User: The target is the ribonuclease P protein component from Actinomycetes: MLPAPHRMRRSADFEQTVRRGARGGRTTLVVHLTTTDLGPQGPVVGLVVSRAVGNAVVRNRVKRRLRALVRDRLGDLPADARVVVRALAPAAAASSADLASDLDGGLRTARRRAAEGTTGGRGRRAPAVTS

The starting binder is: QDVDDYLESLSDEELKSAMQKIAKALGFEPYNSGNSAEIIRMILFNLADSYEDEVSDEEFIRIMQ

The predicted pose of the binder on its target:
Amino acid sequence: MLPAPHRMRRSADFEQTVRRGARGGRTTLVVHLTTTDLGPQGPVVGLVVSRAVGNAVVRNRVKRRLRALVRDRLGDLPADARVVVRALAPAAAASSADLASDLDGGLRTARRRAAEGTTGGRGRRAPAVTS
Amino acid sequence: QDVDDYLESLSDEELKSAMQKIAKALGFEPYNSGNSAEIIRMILFNLADSYEDEVSDEEFIRIMQ
Repeated sequence: MLPAPHRMRRSADFEQTVRRGARGGRTTLVVHLTTTDLGPQGPVVGLVVSRAVGNAVVRNRVKRRLRALVRDRLGDLPADARVVVRALAPAAAASSADLASDLDGGLRTARRRAAEGTTGGRGRRAPAVTS
Repeated sequence: QDVDDYLESLSDEELKSAMQKIAKALGFEPYNSGNSAEIIRMILFNLADSYEDEVSDEEFIRIMQ
């Protein structure tokens, strides 16, 4: 398990990250990433393993493997990062090395795009709440 | 007993209701109903995972009922 302060436990964080965050897609997973100015006590990570990955046994195994990979990388993430990792069907058969490579690549792409998308303001205030 | 399978069984209106119940049980602000059912299901998947060591699948389902 990720330490509790690093688990995404607010629906608003999840919504902002998935709907408005930068994406880094790979074969086995997609990374969604945004930053926040609302208490940067370390990165916060959410995890989604869909039914397309498999049955409960398979999904739980993929969840455990992704949690371990994310835990090992928490120190490399910005303290204000909000990240959602969404597993795709190929994650079920992927090796740990493939998942790690995809997580690292997805994070790298999402972070680059987030930096590009936030040139107008760090930690977006979401003034576009009109939608 | 698998919370993910339960979430897949819910209608769009049941998902919205379940989200409200989970939000209250976990101490969130009242949930805004502007999201699609697809996004609500993903939020609930993540919350079930986030609280896995504190709330069993059965308890999570019970809260949503």

Advisor: Every structure and outcome here reflects a computed view of the interface, not a lab measurement.

User: What does I39D do in the first trial?

Advisor: The modelled interface deteriorates. Binder I39, in helix 3, rests against target R19. Aspartate might seem a natural partner for arginine, but the variant cannot be placed reliably on the target. Nonpolar contact with the arginine's long stem may be what matters. The start remains the working design.

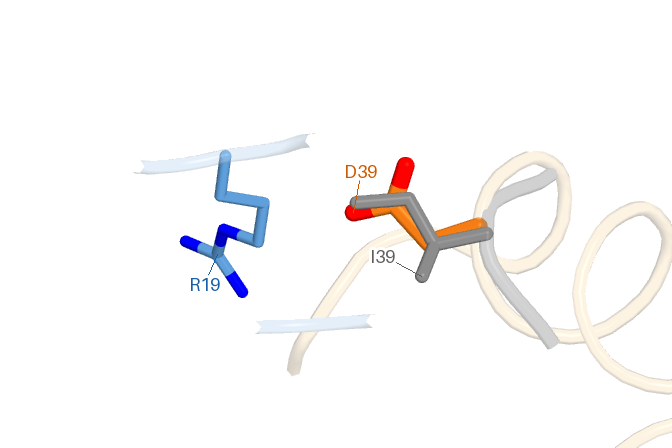
I39D beside target R19, with the old side chain gray, the new one orange and the target blue. These views use one predicted model apiece and draw its polar contacts as dashes; some don't hold up in repeat predictions, and the text doesn't count them.

User: What about D4A, in helix 1?

Advisor: This swap improves the modelled interface and joins the working design. Alanine gives up salt bridges to target R59 and K63 but still touches R59. Meanwhile, binder F45 gains contact with target V49 and K63, and binder D49 with K63. The smaller side chain may let helix 3 settle more closely.

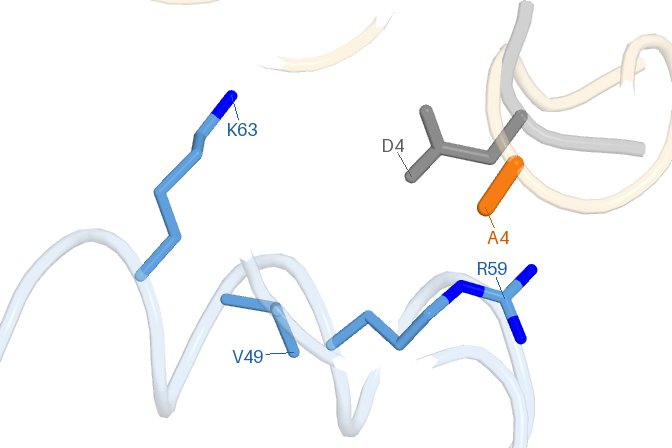
D4A with target V49, R59 and K63.

User: How does I43Y fare?

Advisor: The modelled interface improves, so Y43 is kept. Isoleucine at this helix 3 position touches target S11 and F14. Tyrosine retains those contacts, reaches target R9 and R10, and hydrogen-bonds to the R9 backbone. A ring with a polar tip seems to suit a patch offering both a phenylalanine and accessible backbone.

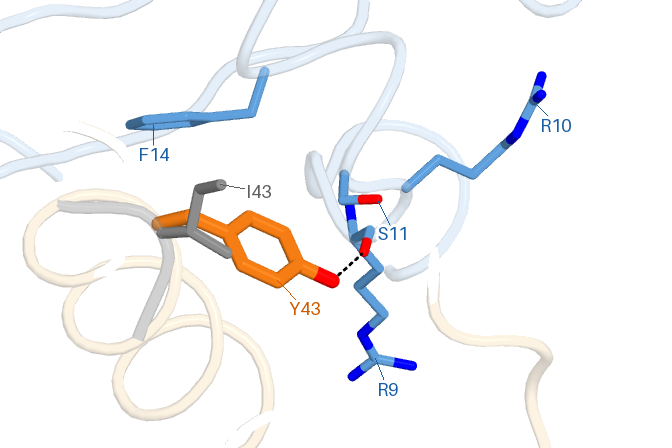
I43Y with target R9, R10, S11 and F14.

User: And D2S, in the binder's opening loop?

Advisor: The modelled interface is essentially unchanged, and D2 stays. Aspartate lies against target A56 and pairs with target R59, whereas serine only grazes A56. That salt bridge appears dispensable.

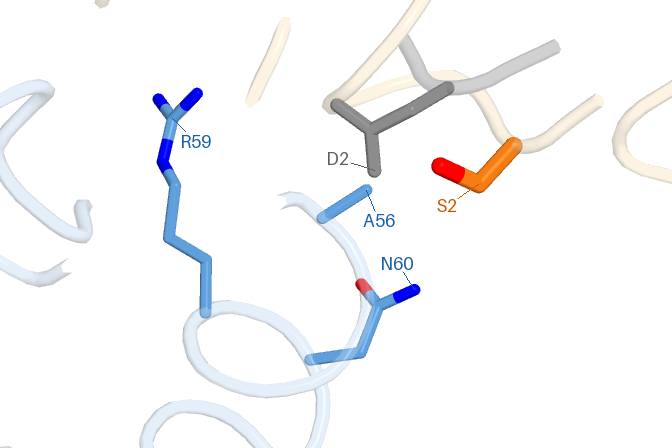
D2S with target A56, R59 and N60.

User: What does D2E do at the same position?

Advisor: It makes the modelled interface deteriorate and is dropped. Glutamate keeps the contacts with target A56 and R59. Binder A4 now touches target R51, while binder D5 loses its salt bridge to R59. The longer side chain may shift helix 1, but the contacts do not clearly explain the result.

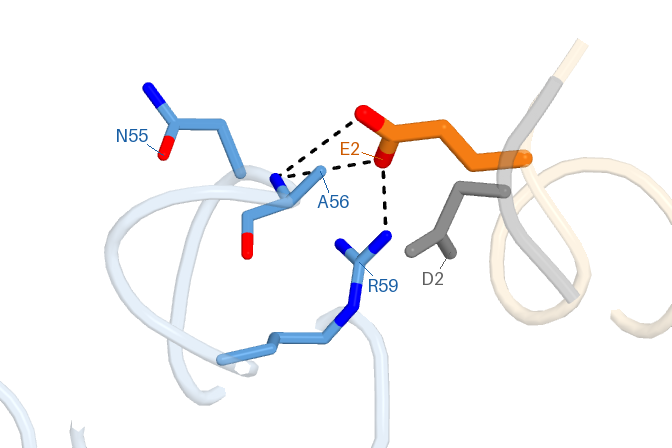
D2E with target N55, A56 and R59.

User: What happens with F28I+Y31L?

Advisor: The modelled interface improves greatly, and both loop swaps enter the working design. Binder F28 has no stable target contact, and I28 only brushes target R9. Binder Y31 touches target S11 and A12, with a backbone hydrogen bond to S11, while L31 simply rests on S11.

Nearby, the backbones of binder E29 and P30 gain hydrogen bonds to target S11, and binder N32 gains one to target E15. Smaller side chains may let the loop fit better, though neither swap can be credited alone.

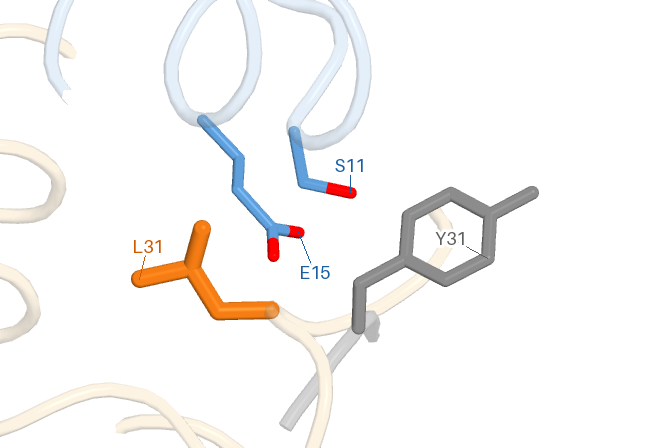
Y31L with target S11 and E15, the old binder superimposed on the new pose.

User: How about L31M+E52I?

Advisor: With this pair the modelled interface deteriorates, so neither is kept. Methionine extends beyond target S11 to F14 and E15, but binder N32 loses its hydrogen bond to E15. In the loop after helix 3, isoleucine keeps binder E52's contact with target M1 but forfeits its salt bridges to target K63 and R67. Binder F45 and D49 also lose some packing. Lost charge pairing, a disturbed loop or both could be responsible.

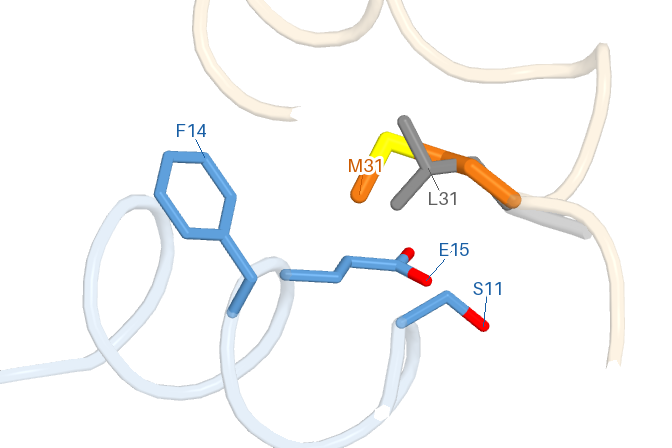
L31M with target S11, F14 and E15.

User: What comes of L47E in the binder's helix 3?

Advisor: The modelled interface deteriorates sharply, and leucine stays. Binder L47 lies against target R9, while the glutamate variant has no dependable predicted placement. Despite its positive charge, this arginine seems to need a nonpolar neighbor here.

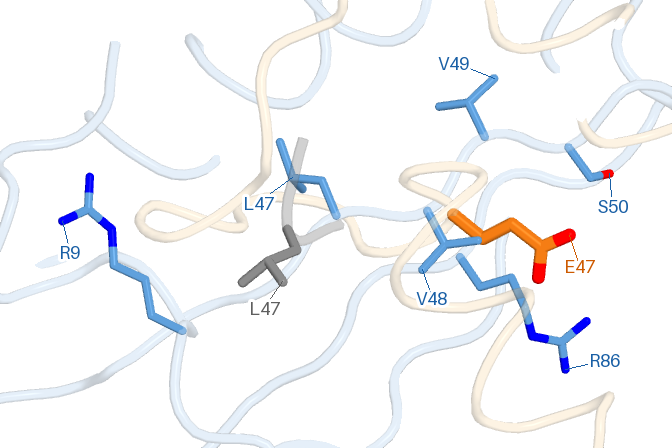
L47E superimposed on the earlier design's pose, with target R9, L47, V48, V49, S50 and R86.

User: What does Y43H do?

Advisor: It leaves the modelled interface about level, so Y43 remains. In the working design, tyrosine hydrogen-bonds to the backbone of target R9 and S11 and touches R10, S11 and F14. Histidine hydrogen-bonds to S11 and still touches S11 and F14, while some contacts shift elsewhere. Either polar ring apparently supplies something that isoleucine lacks.

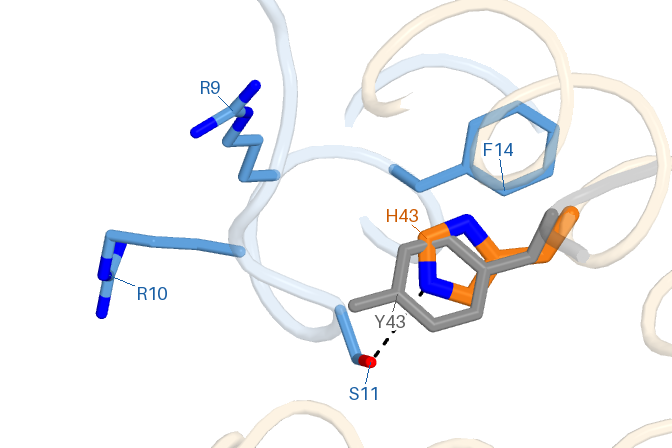
Y43H with target R9, R10, S11 and F14.

User: And D5H, in helix 1?

Advisor: The modelled interface holds steady, and the swap is not adopted. Binder D5 forms salt bridges with target R51 and R59, whereas histidine hardly reaches R59. As with D2S, charge pairing at this end of the binder seems to add little.

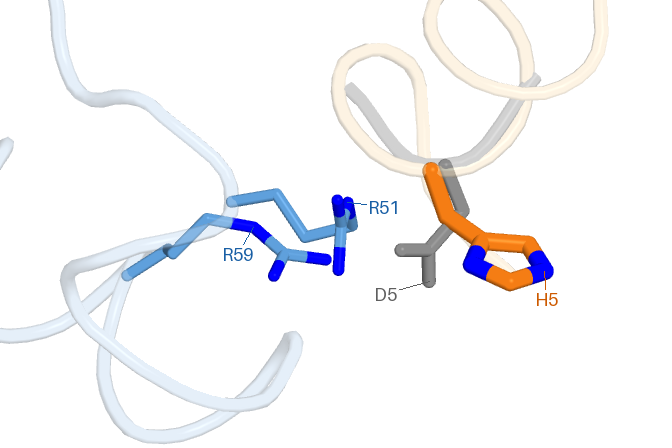
D5H with target R51 and R59.

User: How does the binder respond to S50Y?

Advisor: Its modelled interface deteriorates markedly, so serine is retained. Binder S50, in helix 3, touches target R7 and hydrogen-bonds through its backbone to R7 and R9. Tyrosine keeps these contacts, adds packing against target M8 and R9, and bonds to the backbone of target V45. However, binder F45 loses target L47 and V48, and binder D5 loses target R51. The bulky ring may gain its own contacts by displacing the helix.

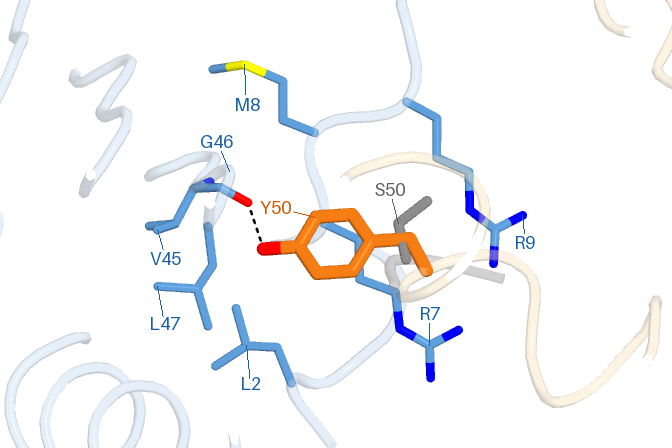
S50Y with target L2, R7, M8, R9, V45, G46 and L47.

User: What about its neighbor, with D49L?

Advisor: There is little change in the modelled interface, and D49 stays. Leucine gives up salt bridges to target K63 and R67 but still touches K63 and adds target L47. Binder F45 and E52 lose contacts with K63. New nonpolar packing may offset the lost charge pairing.

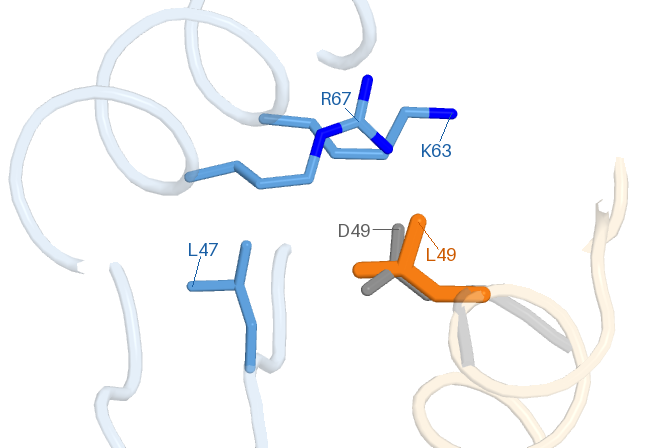
D49L with target L47, K63 and R67.

User: What is the effect of L47D?

Advisor: The modelled interface deteriorates severely, and the swap is discarded. Where binder L47 sits against target R9, aspartate leaves the binder without a reliable placement. Both acids behave alike, suggesting that the trouble is replacing a nonpolar surface with a charge, whatever its reach.

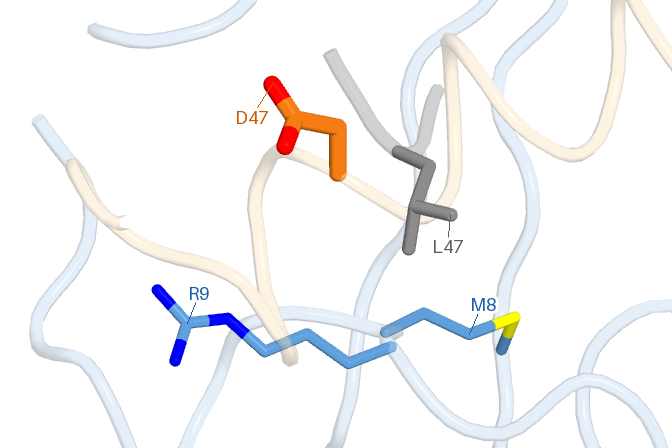
L47D superimposed on the earlier design's pose, with target M8 and R9.

User: And E29N?

Advisor: The modelled interface stays much the same, so E29 remains. Either residue in this binder loop hydrogen-bonds to target S11 through its backbone, which probably explains why the side chain matters little.

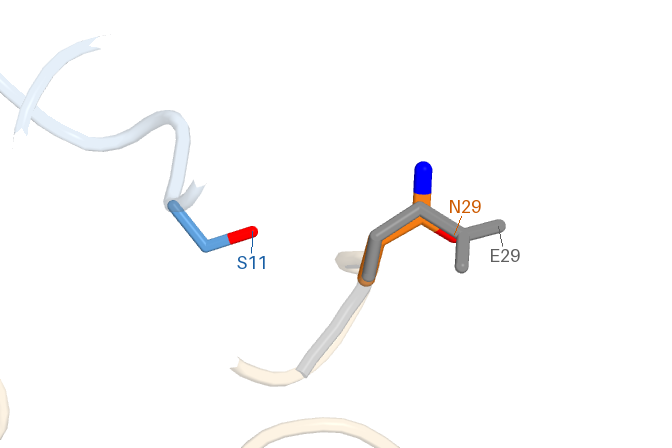
E29N with target S11.

User: What does M42D+N46V do in helix 3?

Advisor: Together they leave the modelled interface roughly where it is, and neither is carried forward. Binder M42 touches target F14, V18, V48 and R86. Aspartate loses V18 but forms a salt bridge with R86. Binder N46 hydrogen-bonds to the backbone of target M8 and L47. Valine's side chain cannot, though it touches M8 and keeps contact with target F14 and G46.

Binder S50 picks up a bond to the M8 backbone, and binder F45 trades target L47, V49 and K63 for target S50. Gains and losses may cancel, but neither swap is tested alone.

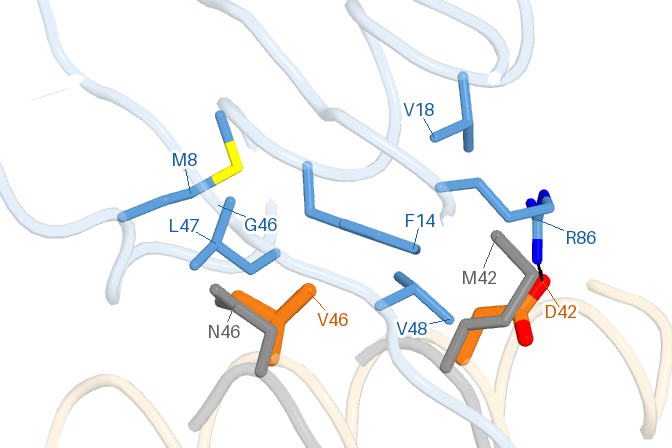
M42D+N46V with target M8, F14, V18, G46, L47, V48 and R86.

User: How does Y51D turn out?

Advisor: The modelled interface deteriorates steeply, so Y51 stays. At the end of helix 3, its ring lies against target R9. Aspartate forms a salt bridge there instead, but binder S50 loses its backbone bond to R9, and binder F45 and N46 lose some packing. Although binder Y43 gains contact with R9, the new arrangement apparently cannot replace the ring's broad surface.

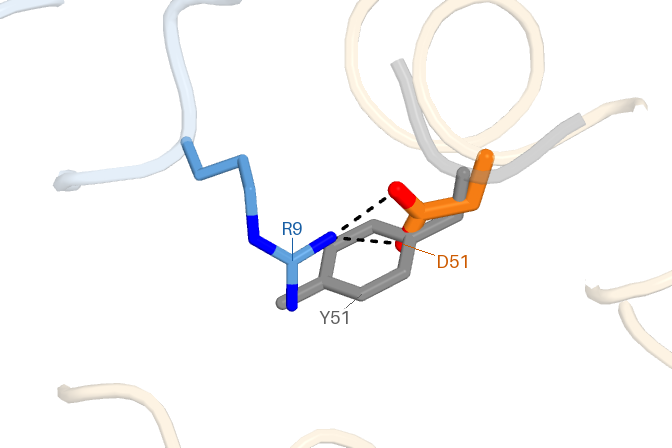
Y51D with target R9.

User: Which design is best overall, and what does this target want?

Advisor: The best carries D4A+F28I+Y31L+I43Y, with a confidently modelled interface that improves greatly on the start: QDVADYLESLSDEELKSAMQKIAKALGIEPLNSGNSAEIIRMYLFNLADSYEDEVSDEEFIRIMQ

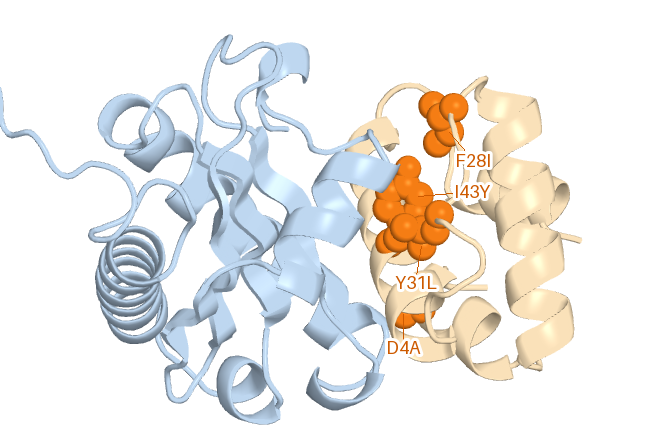
The final complex, with the target pale blue, the binder pale orange and side chains that differ from the start as orange spheres.

The predictions favor an interface carried by binder helix 3. It needs nonpolar or aromatic surfaces against target arginines, with binder I39 on R19 and binder L47 and Y51 on R9. A polar ring suits binder position 43, beside target S11 and F14, and a small residue suits position 50. Binder M42, F45 and N46 cover the target strand around V48.

In the binder loops, the predictions favor I28 and L31 together, with neighboring hydrogen bonds to target S11 and E15, and possibly an acid at 52 facing target K63 and R67. Alanine is preferred to aspartate at binder position 4, while the salt bridges from 2, 5 and 49 seem individually dispensable. The swaps to avoid are acids at 39, 47 or 51, a bulky ring at 50, and glutamate at 2.